Client: The target is a PKD domain-containing protein from Cellulomonas, possibly just one domain of it.

Its sequence is: MLVTKPVIVFTEPADREFSVALLDAYDVDVIVSPREYSWTFGDGETLTTTDPGRPYPAFDLTHKYSQLGTAQISLTTTWTAKYRVDTDPLLLWRDADGNAVTVHAGVEFEVIELRSKLVG

The starting nanobody is: QVQLVESGGGLVQAGGSLRLACIASGRTFSIAATAWFRQAPGKEREFVAAINRPGNEMYYGESVKGRFTISRDNAKNTVYLQMNRLKPEDTAVYFCAASHEEFPGFGFSGNYAFWGQGTQVTVSS

Structure prediction before any mutation:
Amino acid sequence: MLVTKPVIVFTEPADREFSVALLDAYDVDVIVSPREYSWTFGDGETLTTTDPGRPYPAFDLTHKYSQLGTAQISLTTTWTAKYRVDTDPLLLWRDADGNAVTVHAGVEFEVIELRSKLVG
Amino acid sequence: QVQLVESGGGLVQAGGSLRLACIASGRTFSIAATAWFRQAPGKEREFVAAINRPGNEMYYGESVKGRFTISRDNAKNTVYLQMNRLKPEDTAVYFCAASHEEFPGFGFSGNYAFWGQGTQVTVSS
Repeated sequence: MLVTKPVIVFTEPADREFSVALLDAYDVDVIVSPREYSWTFGDGETLTTTDPGRPYPAFDLTHKYSQLGTAQISLTTTWTAKYRVDTDPLLLWRDADGNAVTVHAGVEFEVIELRSKLVG
Repeated sequence: QVQLVESGGGLVQAGGSLRLACIASGRTFSIAATAWFRQAPGKEREFVAAINRPGNEMYYGESVKGRFTISRDNAKNTVYLQMNRLKPEDTAVYFCAASHEEFPGFGFSGNYAFWGQGTQVTVSS
């Protein structure tokens, strides 16, 4: 029993911003940008890419399930960061070392078989 | 006013598991993000994990990634931390924290306005 219709995956590549007040001394503005996407499909398969994908009809990222049952798609996003310190006289943005990671879990769904019906 | 109460701490052998719970009460509608932090004696407070209000976006500290899972049950105003494959270096007081901001940053404790009193986790070798 094989599932033949692919599932389309995509996300919106948007920066996020926040600020931190450090040690009563200064404020730091931070911008994080998506760098890498890792999809897991609940069947042991993964897809790692820098491409955020596209929705129907221009989609370019898909997954086919080979087993029926409950599945859940998750997206792990790796972020790079830039920061700016308010006491810097030039207010220059600097690249932060390291990466941040978020996990976004999709809703559980049932993988069902799609068949042509040839009924007599 | 929001109150946070942690539970589920205790003594466990290395390799074991524990599940912490953080129960929120009061004006819980104002909480947009909830996180766990931990602090071992003589060390700085360390970010562990955070979860958004819908419960579908999670952040993890590097030292716990792949071993700990944060989740929430909004019907119970409760956030859970499932801790697996525990190591002696996970020994700490674990604090629940909450923020009004939907995205308070990746683990900056100063962006969290409400704190519980903590629960002790001790991992023996």

How does it sit on the target?

Consultant: It uses two loops. Every structure and binding effect here is computed, not measured. Numbering runs sequentially along each chain, without an antibody scheme.

CDR2 lies along a target strand. Its N56 and M58 make backbone hydrogen bonds with target A105 and V103, and N56 also rests on target H104 and bonds to it through its own backbone. Binder E57 forms a salt bridge with target R16, and both E57 and Y59 lean on target T102.

CDR3 covers a largely hydrophobic patch. Its F103 lies against target R16 and F18, while F106 nestles among target F18, V32, W79, A100 and T102. Binder F108 meets target V20, and binder N111 hydrogen-bonds to the backbone of target S19.

Client: What does G to K at binder position 105 do?

Consultant: It is predicted to weaken binding greatly. The glycine only grazes target F18, and with lysine the nanobody has no reliable placement. The loop may need glycine's small size or backbone freedom.

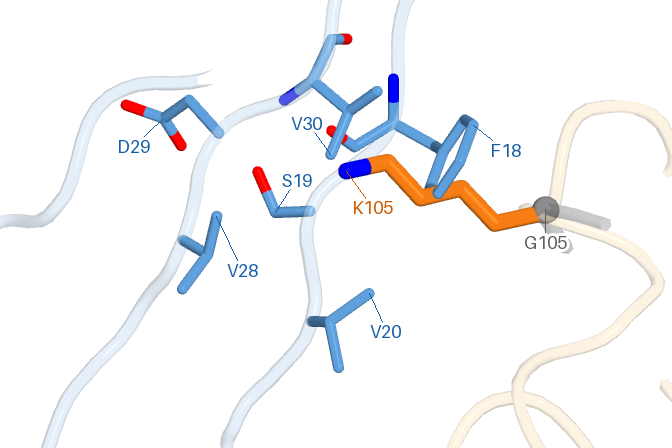
G to K at position 105, overlaid on the earlier pose, with the old residue gray, the new one orange and target residues including F18, V20 and D29 blue. Only one of the repeated predictions is pictured each time, with dashes for its possible hydrogen bonds; a bond that most other predictions lack is treated as absent in the text.

Client: And G to R at position 105?

Consultant: Computed binding again goes far down. No dependable pose emerges to show arginine replacing the light contact with target F18. Both replacements are long and positive, so bulk, charge and lost flexibility cannot be told apart.

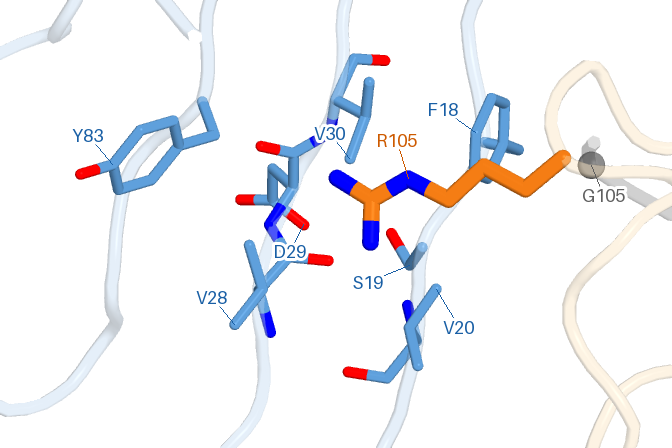
G to R at position 105, overlaid on the earlier pose near target F18, D29 and Y83.

Client: What about F to Q at position 103, G to M at 105 and F to H at 106?

Consultant: Together they are predicted to be very harmful. Both phenyl rings around target F18 give way to more polar groups, and the binding arrangement becomes uncertain. Lost hydrophobic contact is plausible, but the glycine changes too, so no single change takes the blame.

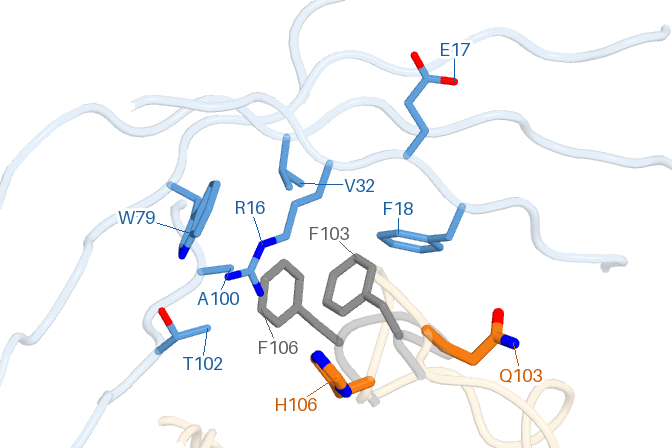
F to H at position 106 and F to Q at 103, overlaid on the earlier pose near target R16, F18 and W79.

Client: Suppose we take F to A at position 103, G to Y at 105 and F to Y at 106.

Consultant: That design is predicted to bind much more weakly. Alanine removes the ring lying against target R16 and F18, position 105 gains bulk, and position 106 gains a hydroxyl. Without a trustworthy pose, their effects stay entangled.

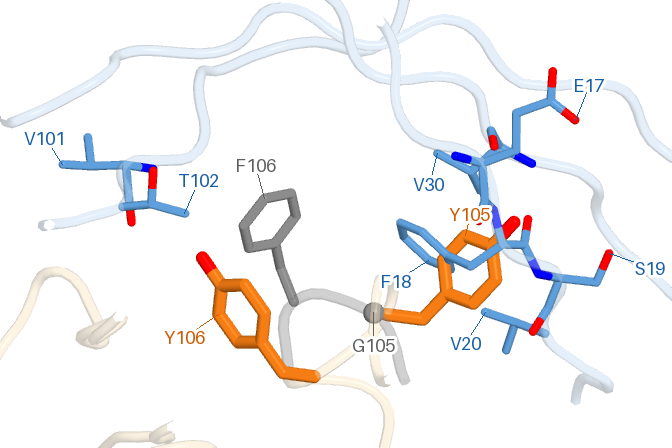
F to Y at position 106 and G to Y at 105, overlaid on the earlier pose near target F18, V20 and T102.

Client: How about E to D at position 57, F to W at 103 and G to F at 105?

Consultant: This is expected to reduce affinity sharply. Aspartate has less reach toward target R16, and the larger rings may crowd the area around target F18, though the new contacts are unresolved. Every design so far replaces G105, which makes that a shared suspect.

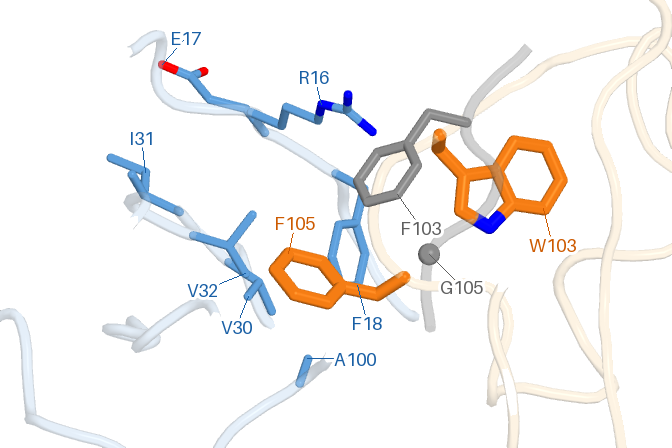
F to W at position 103 and G to F at 105, overlaid on the earlier pose near target R16, F18 and V32.

Client: What happens with E to T at position 57 alone?

Consultant: Computed binding drops steeply. Threonine is short and neutral, so it cannot reproduce glutamate's salt bridge with target R16, and the nanobody finds no clear seat. That suggests the charge pair matters.

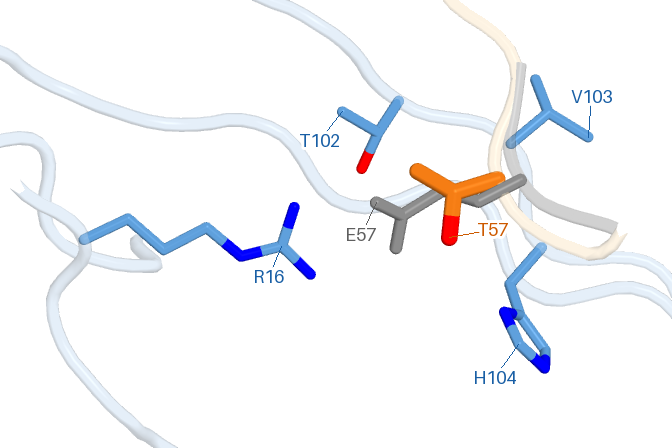
E to T at position 57, overlaid on the earlier pose near target R16 and T102.

Client: And Y to R at position 59?

Consultant: It is predicted to be very harmful. Tyrosine leans on target T102, whereas the arginine design cannot be placed with confidence. A positive charge in the neighbourhood of target R16 may be unwelcome.

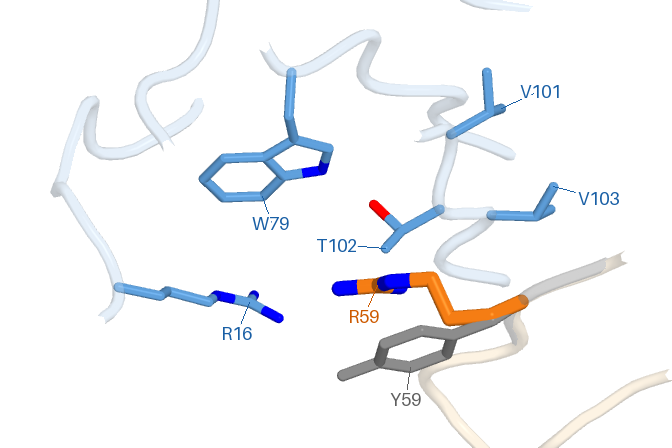
Y to R at position 59, overlaid on the earlier pose near target R16, V101 and T102.

Client: What does F to H at position 108 do?

Consultant: The design is predicted to bind far more weakly. Histidine still rests on target V20, as phenylalanine does, so the contacts alone don't explain the loss. A more polar ring may be a poorer partner for valine.

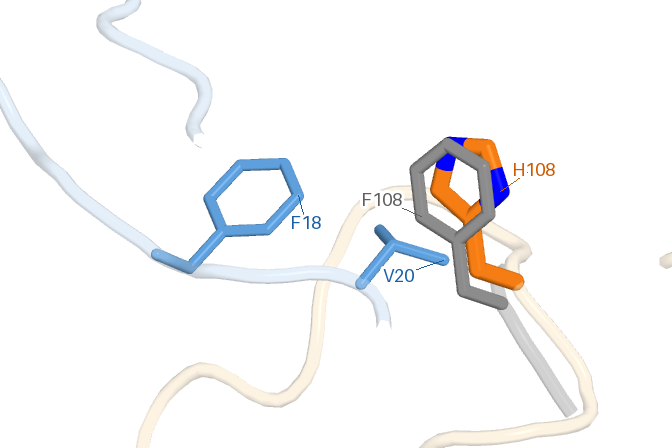
F to H at position 108, with target F18 and V20.

Client: And F to E at position 106?

Consultant: Expected affinity is greatly reduced. Phenylalanine fills the patch around target F18, V32 and W79, and with glutamate no convincing complex appears. Burying a carboxylate among those nonpolar groups is probably costly.

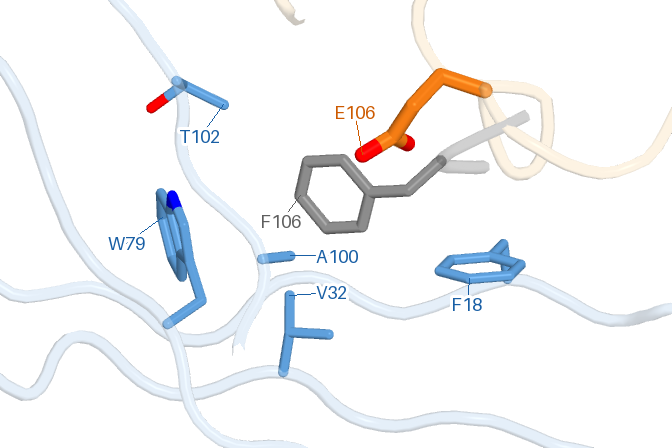
F to E at position 106, overlaid on the earlier pose near target F18, V32 and W79.

Client: How does N to V at position 56 fare?

Consultant: It is predicted to weaken binding severely. Asparagine sits against target H104 and pairs with target A105, while valine leaves the pose undetermined. Valine could make the same backbone bonds, so its branched, nonpolar side chain may be what fits poorly.

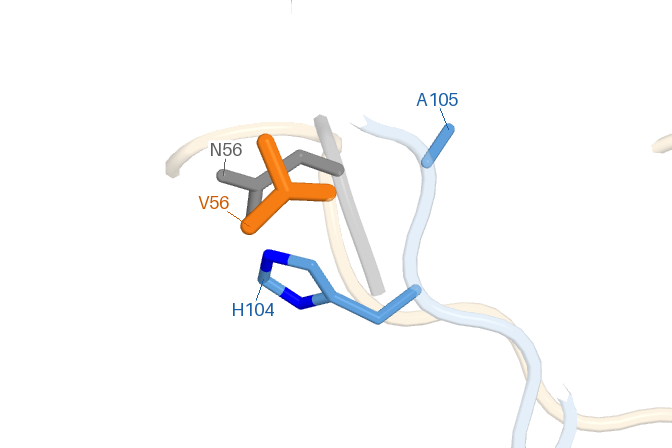
N to V at position 56, overlaid on the earlier pose near target H104 and A105.

Client: What about N to T at position 56, F to Q at 108 and N to D at 111?

Consultant: Computed binding goes down a long way. Threonine puts another branched side chain by target H104, glutamine removes the ring on target V20, and aspartate brings charge near the backbone of target S19. Any of these could contribute, and there is no firm pose to judge from.

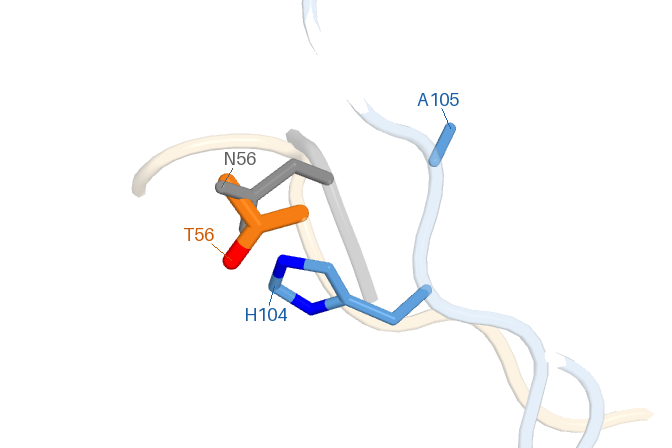
N to T at position 56, overlaid on the earlier pose near target H104 and A105.

Client: And Y to S at position 59, F to Y at 106 and N to L at 111?

Consultant: This combination is predicted to strengthen binding, and it replaces the start as the working design. Binder S59 trades tyrosine's contact with target T102 for a hydrogen bond to the backbone of target V101. Binder Y106 keeps target F18, V32 and A100, leaves W79 and T102, and reaches A81. Binder L111 gives up the bond to target S19 and settles against V20.

The pose also shifts. Binder F103 gains target W79 and A100, and binder E101 meets target F18. Meanwhile binder F108 leaves target V20, and binder N56 loses its hydrogen bond to target H104. Better coverage of the hydrophobic patch may explain the gain, but the credit belongs to the three changes jointly.

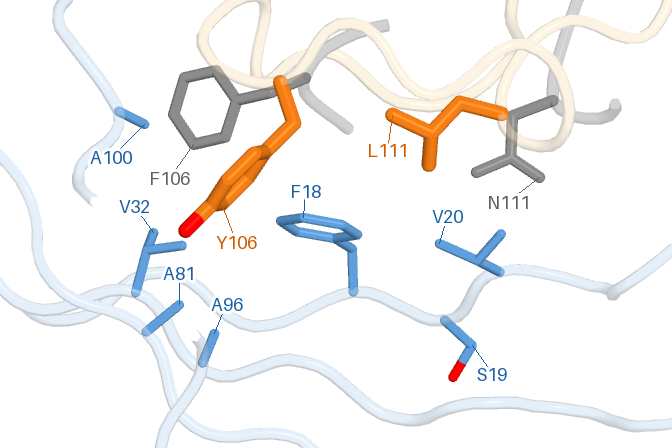
F to Y at position 106 and N to L at 111, with target F18, V20, V32 and A81.

Client: From there, what about G to N at position 105, G to T at 110 and L to A at 111?

Consultant: They are predicted to be very harmful. Binder G105 now skims target A100, V101 and T102, but asparagine holds no lasting contact. Binder T110 turns a faint touch on target A21 into close contact and a hydrogen bond to its backbone, while binder A111 scarcely reaches target V20.

Elsewhere, binder F108 meets target F18 and V20, and binder N56 regains its bond to target H104. However, binder F103 loses target W79 and A100, and binder E101 loses target F18. The added hydrogen bonds apparently cannot offset what is lost.

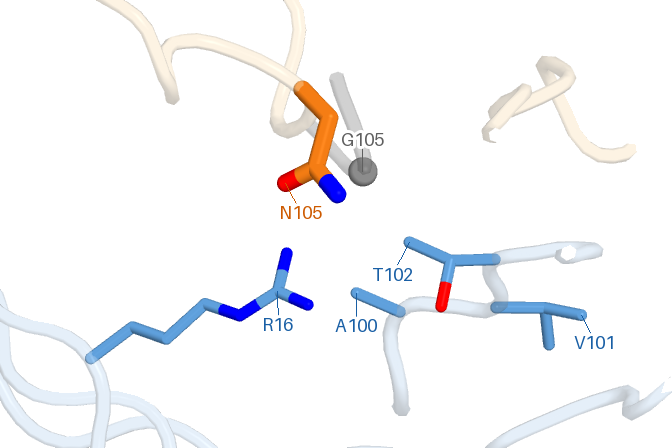
G to N at position 105, with target R16, A100, V101 and T102.

Client: What about F to Y at position 103, Y to F at 106 and L to N at 111?

Consultant: Computed binding falls far below the working design's. Binder F103 is surrounded by target R16, F18, V32, W79, A100 and T102, where a hydroxyl may not fit. The other changes restore starting residues, removing the hydroxyl at 106 and the leucine against target V20. With no settled pose, the cause stays open.

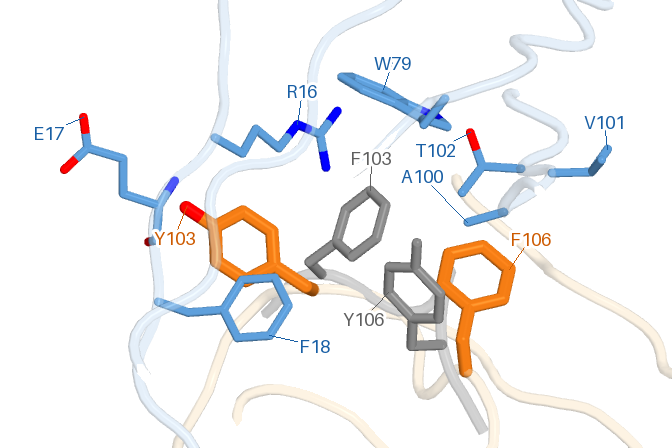
F to Y at position 103 and Y to F at 106, overlaid on the earlier pose near target R16, F18 and W79.

Client: And E to P at position 101?

Consultant: That is expected to reduce affinity. Proline keeps glutamate's contact with target F18 and adds V20, so the contacts don't account for it. Its ring may constrain CDR3 unfavorably.

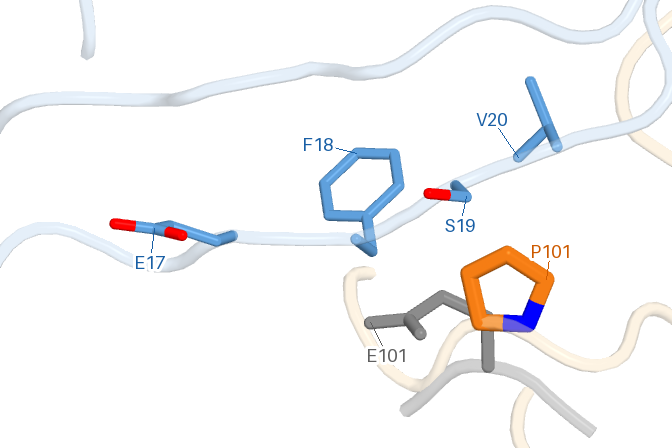
E to P at position 101, with target F18 and V20.

Client: What does L to Y at position 111 do?

Consultant: The design is predicted to bind more tightly and becomes the working design. Leucine lies against target V20, while tyrosine spans both V20 and F18. The broader ring probably covers the patch better, even though binder S59 loses its hydrogen bond to target V101.

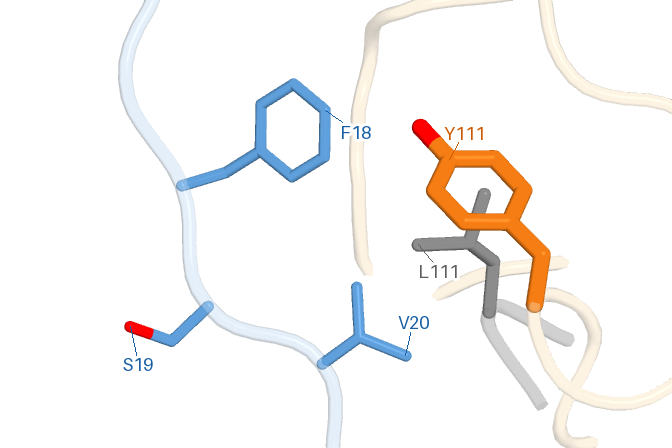
L to Y at position 111, with target F18, S19 and V20.

Client: And S to P at position 59?

Consultant: It is predicted to weaken binding greatly. Serine now only brushes target V101, yet with proline there is no credible placement. Proline restricts the backbone and lacks an amide hydrogen, so it may disturb the neighbouring pairing of binder M58 with target V103.

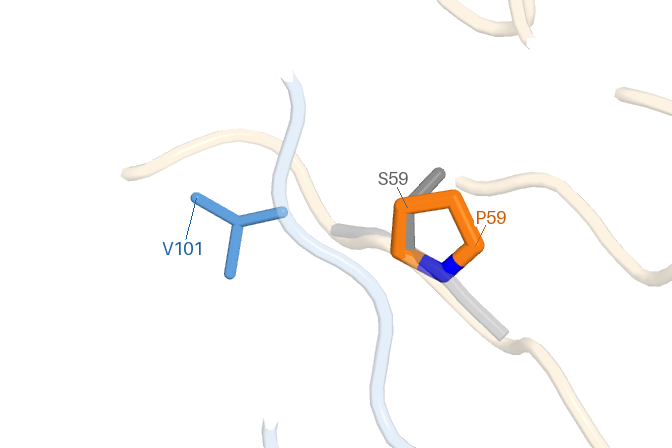
S to P at position 59, overlaid on the earlier pose near target V101.

Client: Which design comes out best overall?

Consultant: The one carrying Y to S at position 59, F to Y at 106 and N to Y at 111. It is predicted to bind far more tightly than the start, with moderate confidence in its modelled interface.

Its sequence is: QVQLVESGGGLVQAGGSLRLACIASGRTFSIAATAWFRQAPGKEREFVAAINRPGNEMSYGESVKGRFTISRDNAKNTVYLQMNRLKPEDTAVYFCAASHEEFPGYGFSGYYAFWGQGTQVTVSS

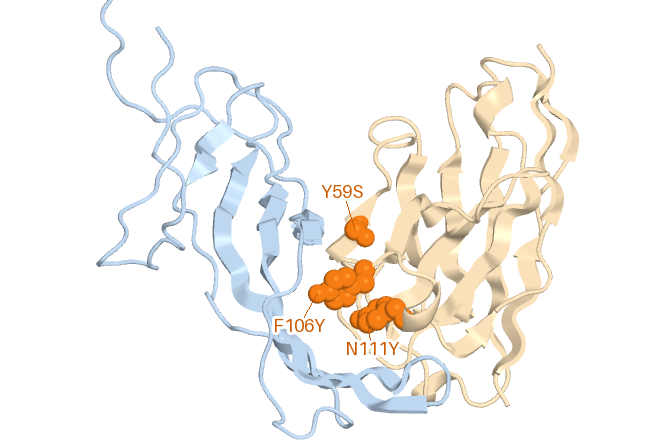
The whole final complex, with the target pale blue, the binder pale orange and the side chains that differ from the start as orange spheres.

Client: So what does this target want from a binder?

Consultant: The predictions favor strand pairing by CDR2 beside an aromatic CDR3. In CDR2, that means asparagine at 56 against target H104, backbone bonds from 56 and 58 to target A105 and V103, and glutamate at 57 to engage target R16 and T102. Serine is accommodated at binder position 59.

In CDR3, they favor phenylalanine at 103 and tyrosine at 106 over the patch around target F18, V32 and A100, although neither choice is isolated by a single change. Tyrosine at 111, spanning target F18 and V20, does have that support. Binder E101 and P104 add contacts with target F18 and T102, and position 105 is best left as glycine.

They disfavor branched residues such as valine at binder position 56, loss of the acid at 57, arginine at 59, glutamate at 106, and proline at 59 or 101. In the starting pose, histidine at 108 is also disfavored. Extra contacts alone do not ensure better computed binding, which seems to depend on covering the hydrophobic patch with loops that still fit it.